# Antibody variants against an acyl carrier protein

The target was an acyl carrier protein from a candidate division KSB1 bacterium.

Target sequence: MNKKESASMTNDIITEVKEVIGSSVKTGIAPENMPDDLRLAGDSLDSMAVTSLVLGLEEHFGFTFDDEDLSAEAFETVATLSQLVEKKLNGVHA

Starting antibody Fv, numbered sequentially along each chain: VH: QVKLVQSGAEVKKPGASVKVSCKASGYTGTFYVLAWVRQAPGQGLEWIGEILPMFGNPNYAQKFQGRATMTADTSTSTVYMELSSLRSEDTAVYYCARIDVKTGANGVWGQGTTVTVSS VL: DIQMTQSPSSLSASVGDRVTITCQASQDISKYLNWYQQKPGKAPKLLIYYADKLESGVPSRFSGSGSGTDYTFTISSLQPEDIATYYCQQLYSFPKTFGGGTKVEIK

The two are predicted to dock like this:
Amino acid sequence: MNKKESASMTNDIITEVKEVIGSSVKTGIAPENMPDDLRLAGDSLDSMAVTSLVLGLEEHFGFTFDDEDLSAEAFETVATLSQLVEKKLNGVHA
Amino acid sequence: QVKLVQSGAEVKKPGASVKVSCKASGYTGTFYVLAWVRQAPGQGLEWIGEILPMFGNPNYAQKFQGRATMTADTSTSTVYMELSSLRSEDTAVYYCARIDVKTGANGVWGQGTTVTVSS
Amino acid sequence: DIQMTQSPSSLSASVGDRVTITCQASQDISKYLNWYQQKPGKAPKLLIYYADKLESGVPSRFSGSGSGTDYTFTISSLQPEDIATYYCQQLYSFPKTFGGGTKVEIK
């Protein structure tokens, strides 16, 4: 994880992830009102929502998820998903 | 490679219930989605519903709402579909299928479970 | 529910013929449509996803096209092993309905 990105995850990344969630998943919460610890697991996340969210994040941010990225832990909350996106954007496949 | 193995054939009387299992093996990840699809003799494919096992979020076709119950046991990588108040029209082969999260497609299918409902 | 009207319900063709099967959705499904092959006694097998994308390991003689409500599945040169029933499925909304199927035989 990039130290400067992990220390305070920029408002741009988290805000943009919330926008993609809002267009991909029916949460009932406007993106600007989503708490960072909003659970995506549970009522909101079905197969269609997961597919839309994966594709929406790939298109919006310009990267491709690897199979190893797609985990229950990564998709648990807005914050954990944002951390995965930040990792992908820092672009380091060591 | 993922492999889906379903429970064996069932013969039931009208009014009974049946519970079909679908066990995933060969997959090391925990994140997957499973659909249930049935096929009556000589007929086409009918979507019943699907579940996201790790999170326990089922969706059912309206026709099956109230009669179908999908549950998951993530410790054994097994999903169950229970259909209650059986009638002769429920006689079919019941398939589980794993959904590819990037395409939303049913890419891997179980071998099918024959359920026969007869008086 | 979105209705999927698949045509024809059956067809017979010779080895080497071009085969065309259509699906019409009751509303725009934005290319969220798959094609499956099912041989007797076997589970269905995915061939085409997102209307026109070939699944890995599927022979290139299989293809799909279409948009909106009208979708087409093509076998460019029918082979003996292609005897099967073919189904479309929409994935645009729940319930993820299937077409009625097309039985393909060799004459």
């Amino acid at each position: 994880m990039n130290k400067k990105e992990s220390a305070s995850m920029t408002n741009d990344i988290i805000t943009e992830v919330k926008e993609v969630i809002g267009s991909s998943v029916k949460t009932g919460i406007a993106p600007e009102n989503m708490p960072d610890d909003l659970r995506l697991a549970g009522d909101s996340l079905d197969s269609m929502a997961v597919t839309s969210l994966v594709l929406g994040l790939e298109e919006h941010f310009g990267f491709t998820f690897d199979d190893e990225d797609l985990s229950a832990e990564a998709f648990e909350t807005v914050a954990t998903l944002s951390q995965l996106v930040e990792k992908k954007l820092n672009g380091v496949h060591a | 490679q993922v492999k889906l193995v379903q429970s064996g054939a069932e013969v039931k009387k009208p009014g009974a219930s049946v519970k079909v299992s679908c066990k995933a093996s060969g997959y090391t990840g925990t994140f997957y989605v499973l659909a249930w699809v049935r096929q009556a003799p000589g007929q086409g494919l009918e979507w019943i519903g699907e579940i996201l096992p790790m999170f326990g979020n089922p969706n059912y076709a309206q026709k099956f709402q109230g009669r179908a119950t999908m549950t998951a046991d993530t410790s054994t990588s097994t999903v169950y579909m229970e259909l209650s108040s059986l009638r002769s029209e429920d006689t079919a082969v019941y398939y589980c299928a794993r959904i590819d999260v990037k395409t939303g497609a049913n890419g891997v299918w179980g071998q099918g479970t024959t359920v026969t409902v007869s008086s | 529910d979105i209705q999927m009207t698949q045509s024809p319900s059956s067809l017979s063709a010779s080895v080497g013929d071009r085969v065309t099967i259509t699906c019409q959705a009751s509303q725009d499904i934005s290319k969220y449509l798959n094609w499956y092959q099912q041989k007797p006694g076997k589970a269905p097998k995915l061939l085409i996803y997102y209307a026109d994308k070939l699944e890995s390991g599927v022979p290139s003689r299989f293809s799909g096209s279409g948009s909106g409500t009208d979708y087409t599945f093509t076998i460019s040169s029918l082979q003996p092993e292609d005897i099967a029933t073919y189904y479309c499925q929409q994935l645009y909304s729940f319930p993820k309905t299937f077409g009625g199927g097309t039985k393909v035989e060799i004459k």

Every structure and effect described here was predicted, and none was measured.

## 1. Heavy-chain F31D + F55L

This variant ranked lower than the starting design. Heavy-chain Phe31 in CDR-H1 had rested against target Val50, Leu70, Ser71, Ala72 and Phe75, and Phe55 in CDR-H2 against target Ala41, Leu45 and Ala72. The variant could not be placed reliably, but a carboxylate and a smaller side chain plausibly served this largely nonpolar surface less well.

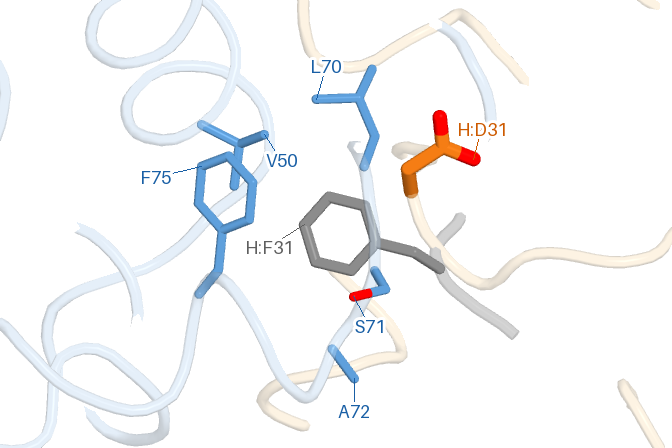
Heavy-chain F31D overlaid on the earlier pose near target Val50, Leu70 and Phe75, with the old side chain gray, the new one orange and the target blue. The close-ups each come from a single predicted structure, whose polar contacts are dashed; a bond that most other predictions lack is treated as absent in the text.

## 2. Heavy-chain G29S + G104Q

Predicted binding improved, making this the incumbent. In CDR-H1, Ser29 reached target Asp67, where glycine had made no consistent contact. In CDR-H3, Gln104 hydrogen-bonded to target Thr51, which glycine had only grazed. Both replacements put polar side chains beside polar partners, so either could have helped.

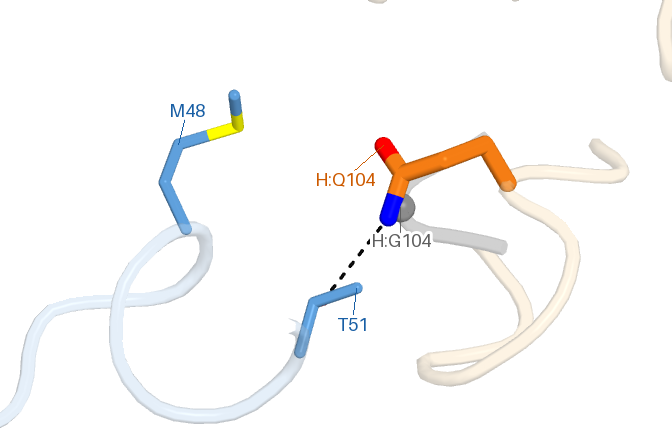
Heavy-chain G104Q beside target Met48 and Thr51.

## 3. Heavy-chain F31R + K102W

Computed binding went down sharply. Heavy-chain Arg31 formed a salt bridge with target Asp67 but abandoned phenylalanine's nonpolar patch. In CDR-H3, Trp102 lay against target Val54, Phe65 and Leu70, giving up lysine's salt bridge to Glu58. Heavy-chain Gln104 also lost its hydrogen bond. The new ion pair apparently could not repay these losses.

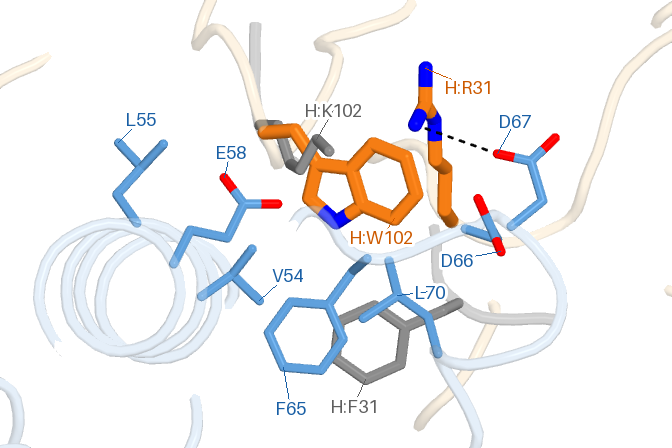
Heavy-chain K102W + F31R with target Val54, Glu58, Phe65, Asp67 and Leu70.

## 4. Heavy-chain F31M + M54E + K102V

This variant came out ahead in the prediction and became the incumbent. Heavy-chain Met31 covered the same patch as phenylalanine, added target Ala72 and made a backbone-to-backbone hydrogen bond with Leu70. Its flexibility may have let the loop settle closer, since heavy-chain Thr30 now bonded to the backbone of target Asp67.

In CDR-H2, Glu54 touched target Ala72 as methionine had. Heavy-chain Val102 met target Val54 and Leu70 without the salt bridge. No single replacement could be credited.

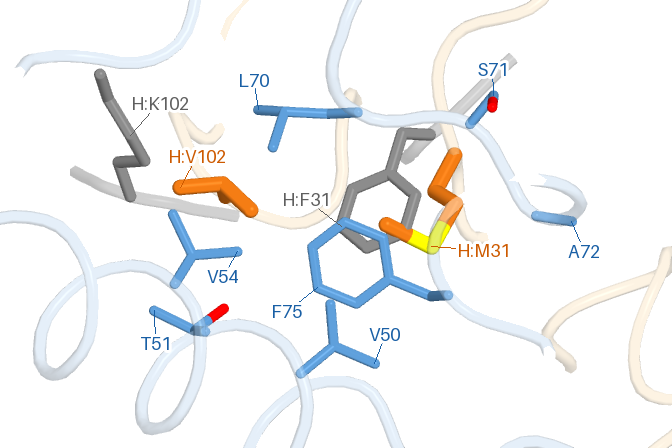
Heavy-chain F31M + K102V with target Val50, Val54, Leu70, Ala72 and Phe75.

## 5. Heavy-chain T30G + light-chain Y32F

Predicted binding was essentially unchanged, and the incumbent stayed. Heavy-chain Gly30 lost the hydrogen bond to the target Asp67 backbone and merely brushed Asp67 and Leu70. In CDR-L1, Phe32 leaned on target Thr51 just as tyrosine had. Neither hydroxyl seemed essential.

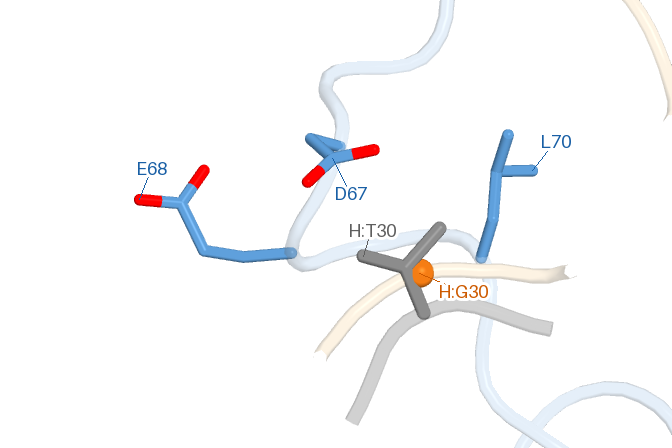
Heavy-chain T30G near target Asp67, Glu68 and Leu70.

## 6. Heavy-chain E50H + N106H

The pair ranked far lower. Glu50 in CDR-H2 had hydrogen-bonded to target Ser47, whereas Asn106 in CDR-H3 had no regular partner on the target. No dependable pose emerged. Losing a carboxylate well suited to the serine hydroxyl was a plausible cause, though His106 might also have disturbed its loop.

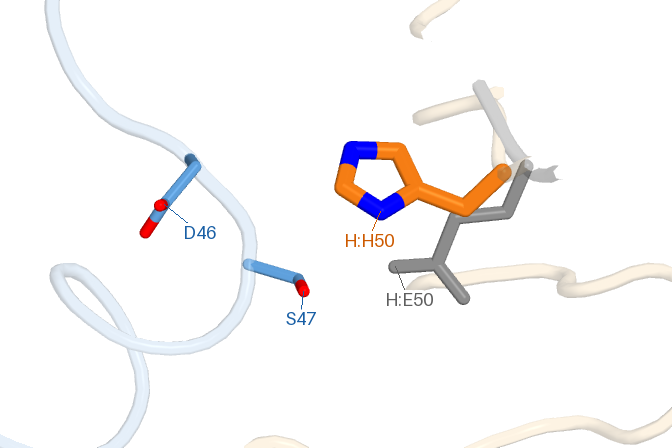
Heavy-chain E50H beside target Asp46 and Ser47.

## 7. Heavy-chain T30F + N59S + light-chain L91I

The prediction put this variant behind. Heavy-chain Phe30 traded threonine's hydrogen bond for contact with target Asp67, a poor partner for a nonpolar ring. Ser59 in CDR-H2 lost a faint contact with target Asp46, while Ile91 in CDR-L3 gained one with Met48. Heavy-chain Val102 also left target Val54 and Leu70, which may have contributed.

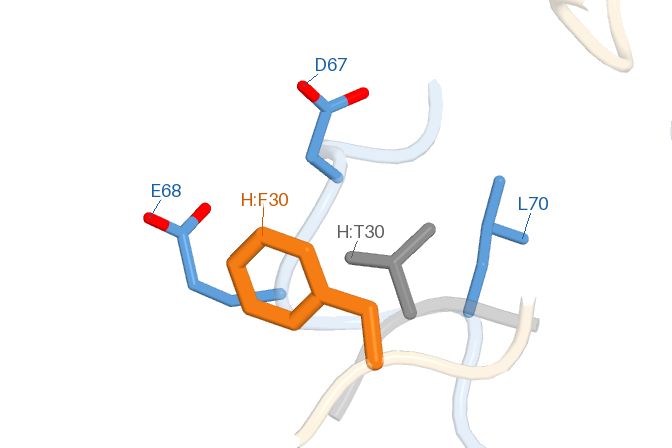
Heavy-chain T30F near target Asp67, Glu68 and Leu70.

## 8. Heavy-chain M31H + light-chain F94W

Predicted binding was greatly reduced. Heavy-chain Met31 had filled the patch around target Leu70 and Phe75, and Phe94 in CDR-L3 had lain against target Asp46 and Met48. Histidine's polarity or tryptophan's bulk could have been responsible, but the pose was too uncertain to tell.

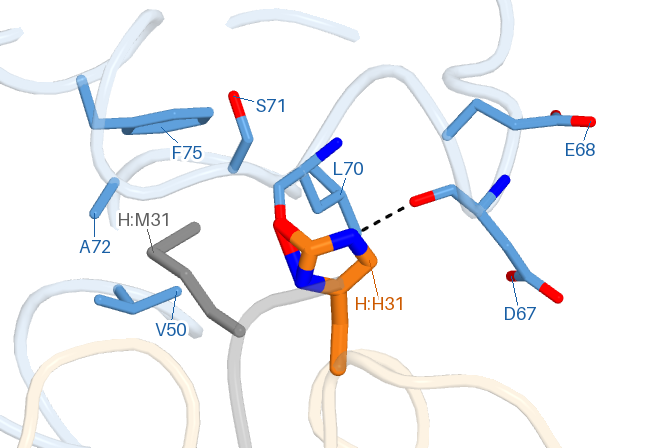
Heavy-chain M31H with target Val50, Leu70, Ala72 and Phe75.

## 9. Light-chain Y32R + F94L

This variant ranked about level and was not kept. Light-chain Arg32 only skimmed target Thr51 and Leu55, where tyrosine had rested on Thr51. Light-chain Leu94 held target Met48 but released Asp46, which heavy-chain Asn57 and Asn59 picked up. That compensation may explain why both rings could go.

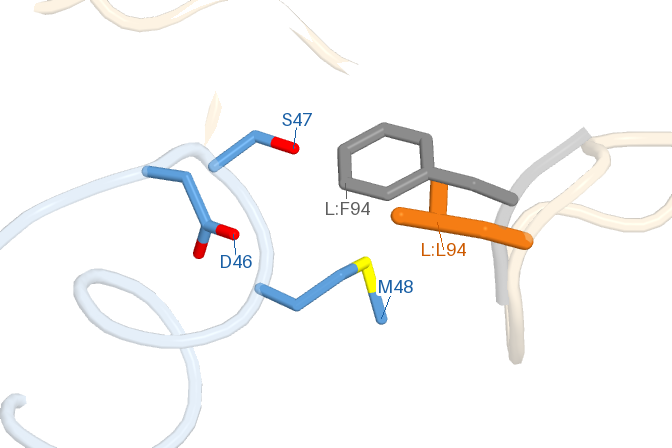
Light-chain F94L beside target Asp46, Ser47 and Met48.

## 10. Heavy-chain E54V + N57V

Computed binding fell a long way. Heavy-chain Val54 still touched target Ala72. Its CDR-H2 neighbour Val57, however, could not make asparagine's hydrogen bond to the target Leu45 backbone and sat against charged Asp46 instead. That mismatch was the more visible explanation, although it was not tested alone.

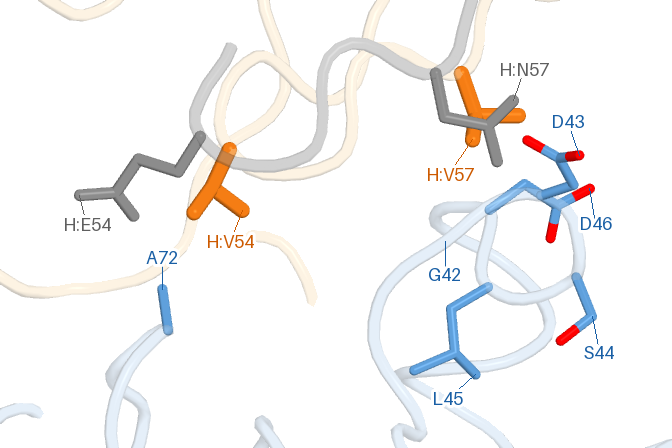
Heavy-chain N57V + E54V with target Gly42, Leu45, Asp46 and Ala72.

## 11. Heavy-chain T30N + V101W

These replacements came out far behind in the prediction. Heavy-chain Thr30 had bonded to the target Asp67 backbone. Val101 in CDR-H3 had nestled against target Ser47 and Val50, with its backbone hydrogen-bonded to Thr51. The model gave no trustworthy pose, but tryptophan was probably too large for so close an approach to a helix.

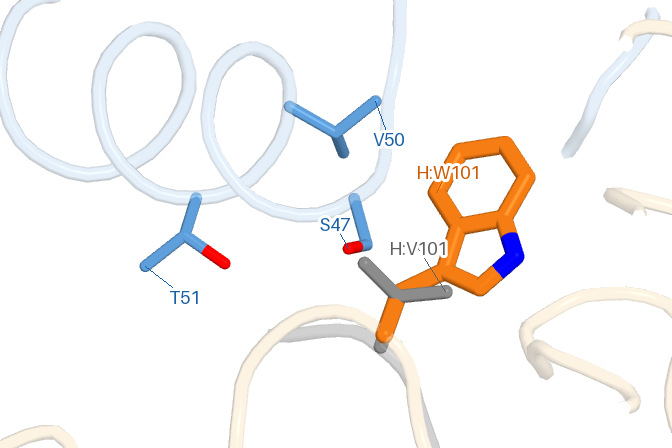
Heavy-chain V101W with target Ser47, Val50 and Thr51.

## 12. Heavy-chain T30L + light-chain L91F

The variant ranked lower. Heavy-chain Leu30 gave up the bond to target Asp67 for glancing contact with Leu70 and Ser71. Light-chain Phe91 just reached target Met48, which leucine had not. Since glycine at heavy-chain position 30 had been tolerated, awkward bulk seemed likelier than the missing bond, though the contacts did not settle it.

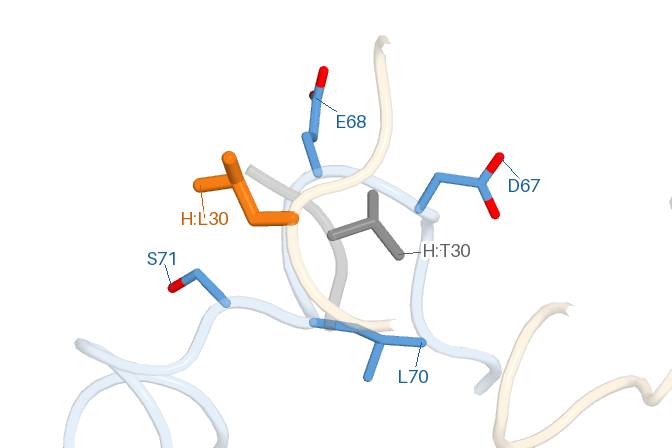
Heavy-chain T30L near target Asp67, Leu70 and Ser71.

## 13. Heavy-chain E54L + V101S + V102F

Predicted binding dropped steeply, and the pose was unresolved. Heavy-chain Glu54 had touched target Ala72, while the two CDR-H3 valines had covered target Ser47, Val50, Val54 and Leu70. Serine offered less nonpolar surface and phenylalanine demanded more room, so the loop may no longer have fitted the helix.

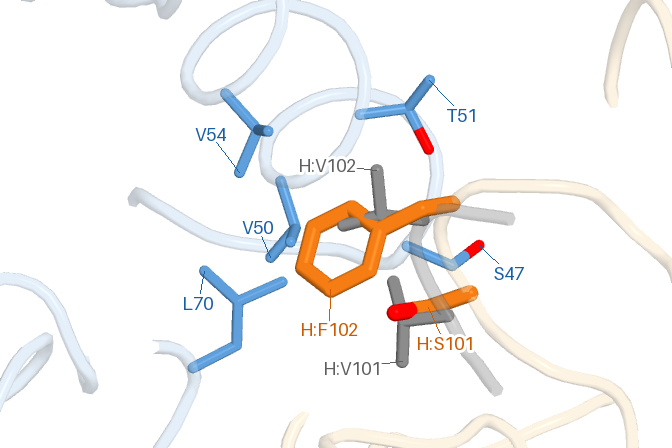
Heavy-chain V102F + V101S with target Val50, Thr51, Val54 and Leu70.

## 14. Heavy-chain T30E + E54D + N59L

Computed binding went down. Heavy-chain Glu30 replaced a hydrogen bond with a negative charge close to target Asp67, a likely repulsion. Heavy-chain Asp54 kept target Ala72, and Leu59 pressed a nonpolar group against target Asp46, which asparagine had hardly reached. The CDR-H3 valines also lost contact with target Val50 and Val54.

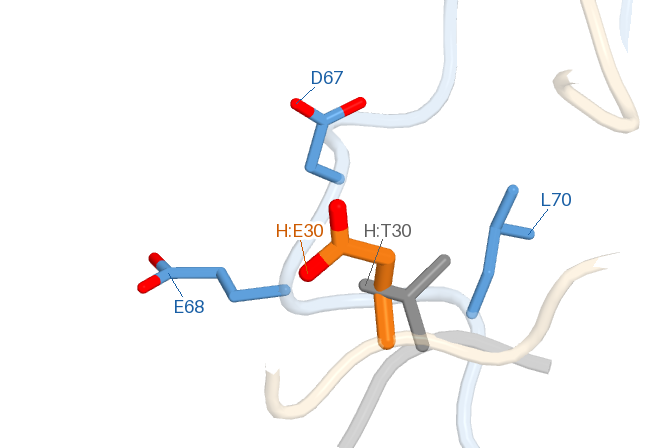
Heavy-chain T30E near target Asp67, Glu68 and Leu70.

## 15. Heavy-chain V102K + light-chain Y32R

This variant ranked higher and became the incumbent. Where valine had touched target Val54 and Leu70, heavy-chain Lys102 stretched along Val54 and Leu55, restored the Glu58 salt bridge and hydrogen-bonded to the Phe65 backbone. Light-chain Arg32 left target Thr51 and only brushed Leu55. Lysine's long hydrocarbon stem and charged tip made it the likelier contributor, though it was not isolated.

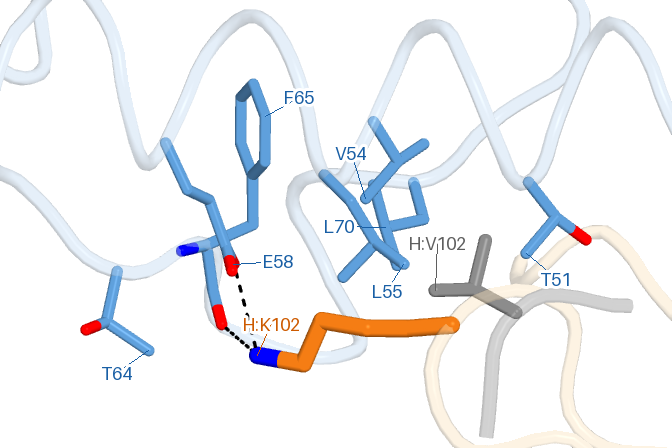
Heavy-chain V102K with target Val54, Leu55, Glu58 and Phe65.

## 16. Heavy-chain V101Y + K102G

Predicted binding was much reduced, with no credible pose. Tyrosine put a large ring where heavy-chain Val101 had fitted against target Val50 and Thr51. Glycine removed the side chain that had reached target Val54, Leu55, Glu58 and Phe65. Either crowding or lost contact could have dislodged CDR-H3.

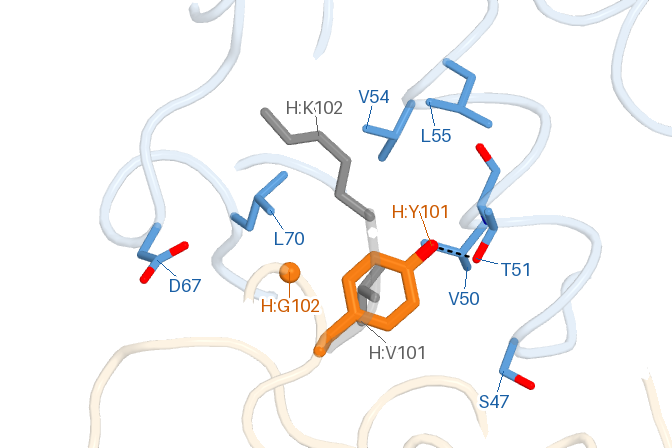
Heavy-chain V101Y + K102G with target Val50, Thr51, Val54 and Leu55.

## 17. Heavy-chain T30L + E54D + light-chain R32Y

This combination fell behind in the prediction. Heavy-chain Leu30 lost threonine's hold on target Asp67 and found no other partner. Heavy-chain Asp54 still met target Ala72, and light-chain Tyr32 grazed target Leu55 as arginine had. The clearest change was at heavy-chain position 30, where leucine again appeared ill suited.

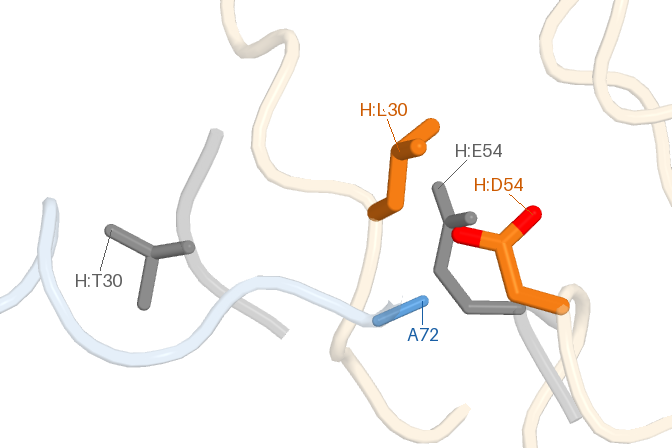
Heavy-chain T30L + E54D with target Ala72, the old binder overlaid on the new pose.

## 18. Heavy-chain V33Q + F55T

The variant ranked lower. In CDR-H1, Gln33 kept valine's contact with target Ser47 and added hydrogen bonds to its backbone and to Thr51. Heavy-chain Thr55 still touched target Ala41 and bonded to the Leu45 backbone, but lost the ring's packing against Leu45 and Ala72. The added hydrogen bonds apparently did not replace that nonpolar cover.

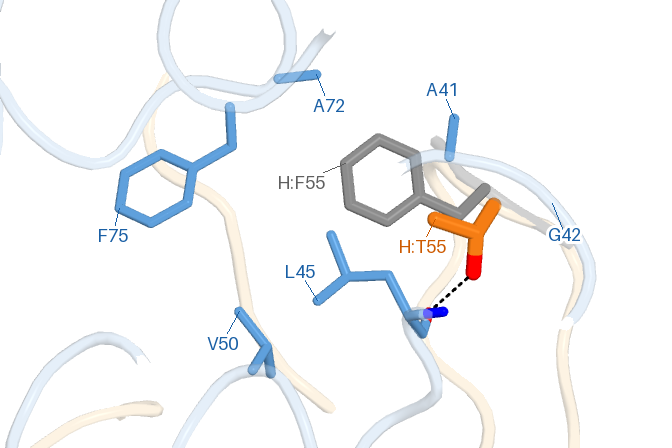
Heavy-chain F55T with target Ala41, Leu45 and Ala72.

## The final design and what the target wants

Variant 15 was the best overall, ranking far higher than the start with a confidently predicted interface. It carried heavy-chain G29S + F31M + M54E + G104Q and light-chain Y32R, with heavy-chain Lys102 restored.

Final sequence: VH: QVKLVQSGAEVKKPGASVKVSCKASGYTSTMYVLAWVRQAPGQGLEWIGEILPEFGNPNYAQKFQGRATMTADTSTSTVYMELSSLRSEDTAVYYCARIDVKTQANGVWGQGTTVTVSS VL: DIQMTQSPSSLSASVGDRVTITCQASQDISKRLNWYQQKPGKAPKLLIYYADKLESGVPSRFSGSGSGTDYTFTISSLQPEDIATYYCQQLYSFPKTFGGGTKVEIK

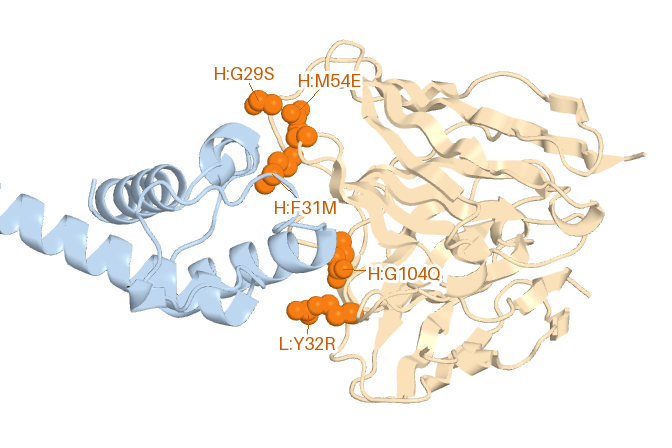
The whole final complex, target pale blue and binder pale orange, with side chains that differ from the start as orange spheres.

Replacements always came in groups, so individual preferences were inferred. The predictions favored nonpolar cover from heavy-chain Met31 over target Leu70, Ala72 and Phe75, and from heavy-chain Phe55 over target Ala41, Leu45 and Ala72. Along the helix bearing target Val50 and Glu58, they favored compact heavy-chain Val101 and long, positive Lys102, although valine also served there.

They also favored polar partners: heavy-chain Glu50 for target Ser47, heavy-chain Asn57 for the target Gly42 and Leu45 backbone, and heavy-chain Gln104 beside target Thr51. Heavy-chain position 30 did best when small, as threonine or glycine. The light chain was more peripheral, with phenylalanine or leucine at position 94 covering target Met48.

The predictions argued against charged or polar side chains at heavy-chain position 31, large rings at 101 and 102, bulk or negative charge at 30, and smaller side chains at 55. Extra hydrogen bonds or salt bridges did not rescue variants that gave up packing on the target's nonpolar patches.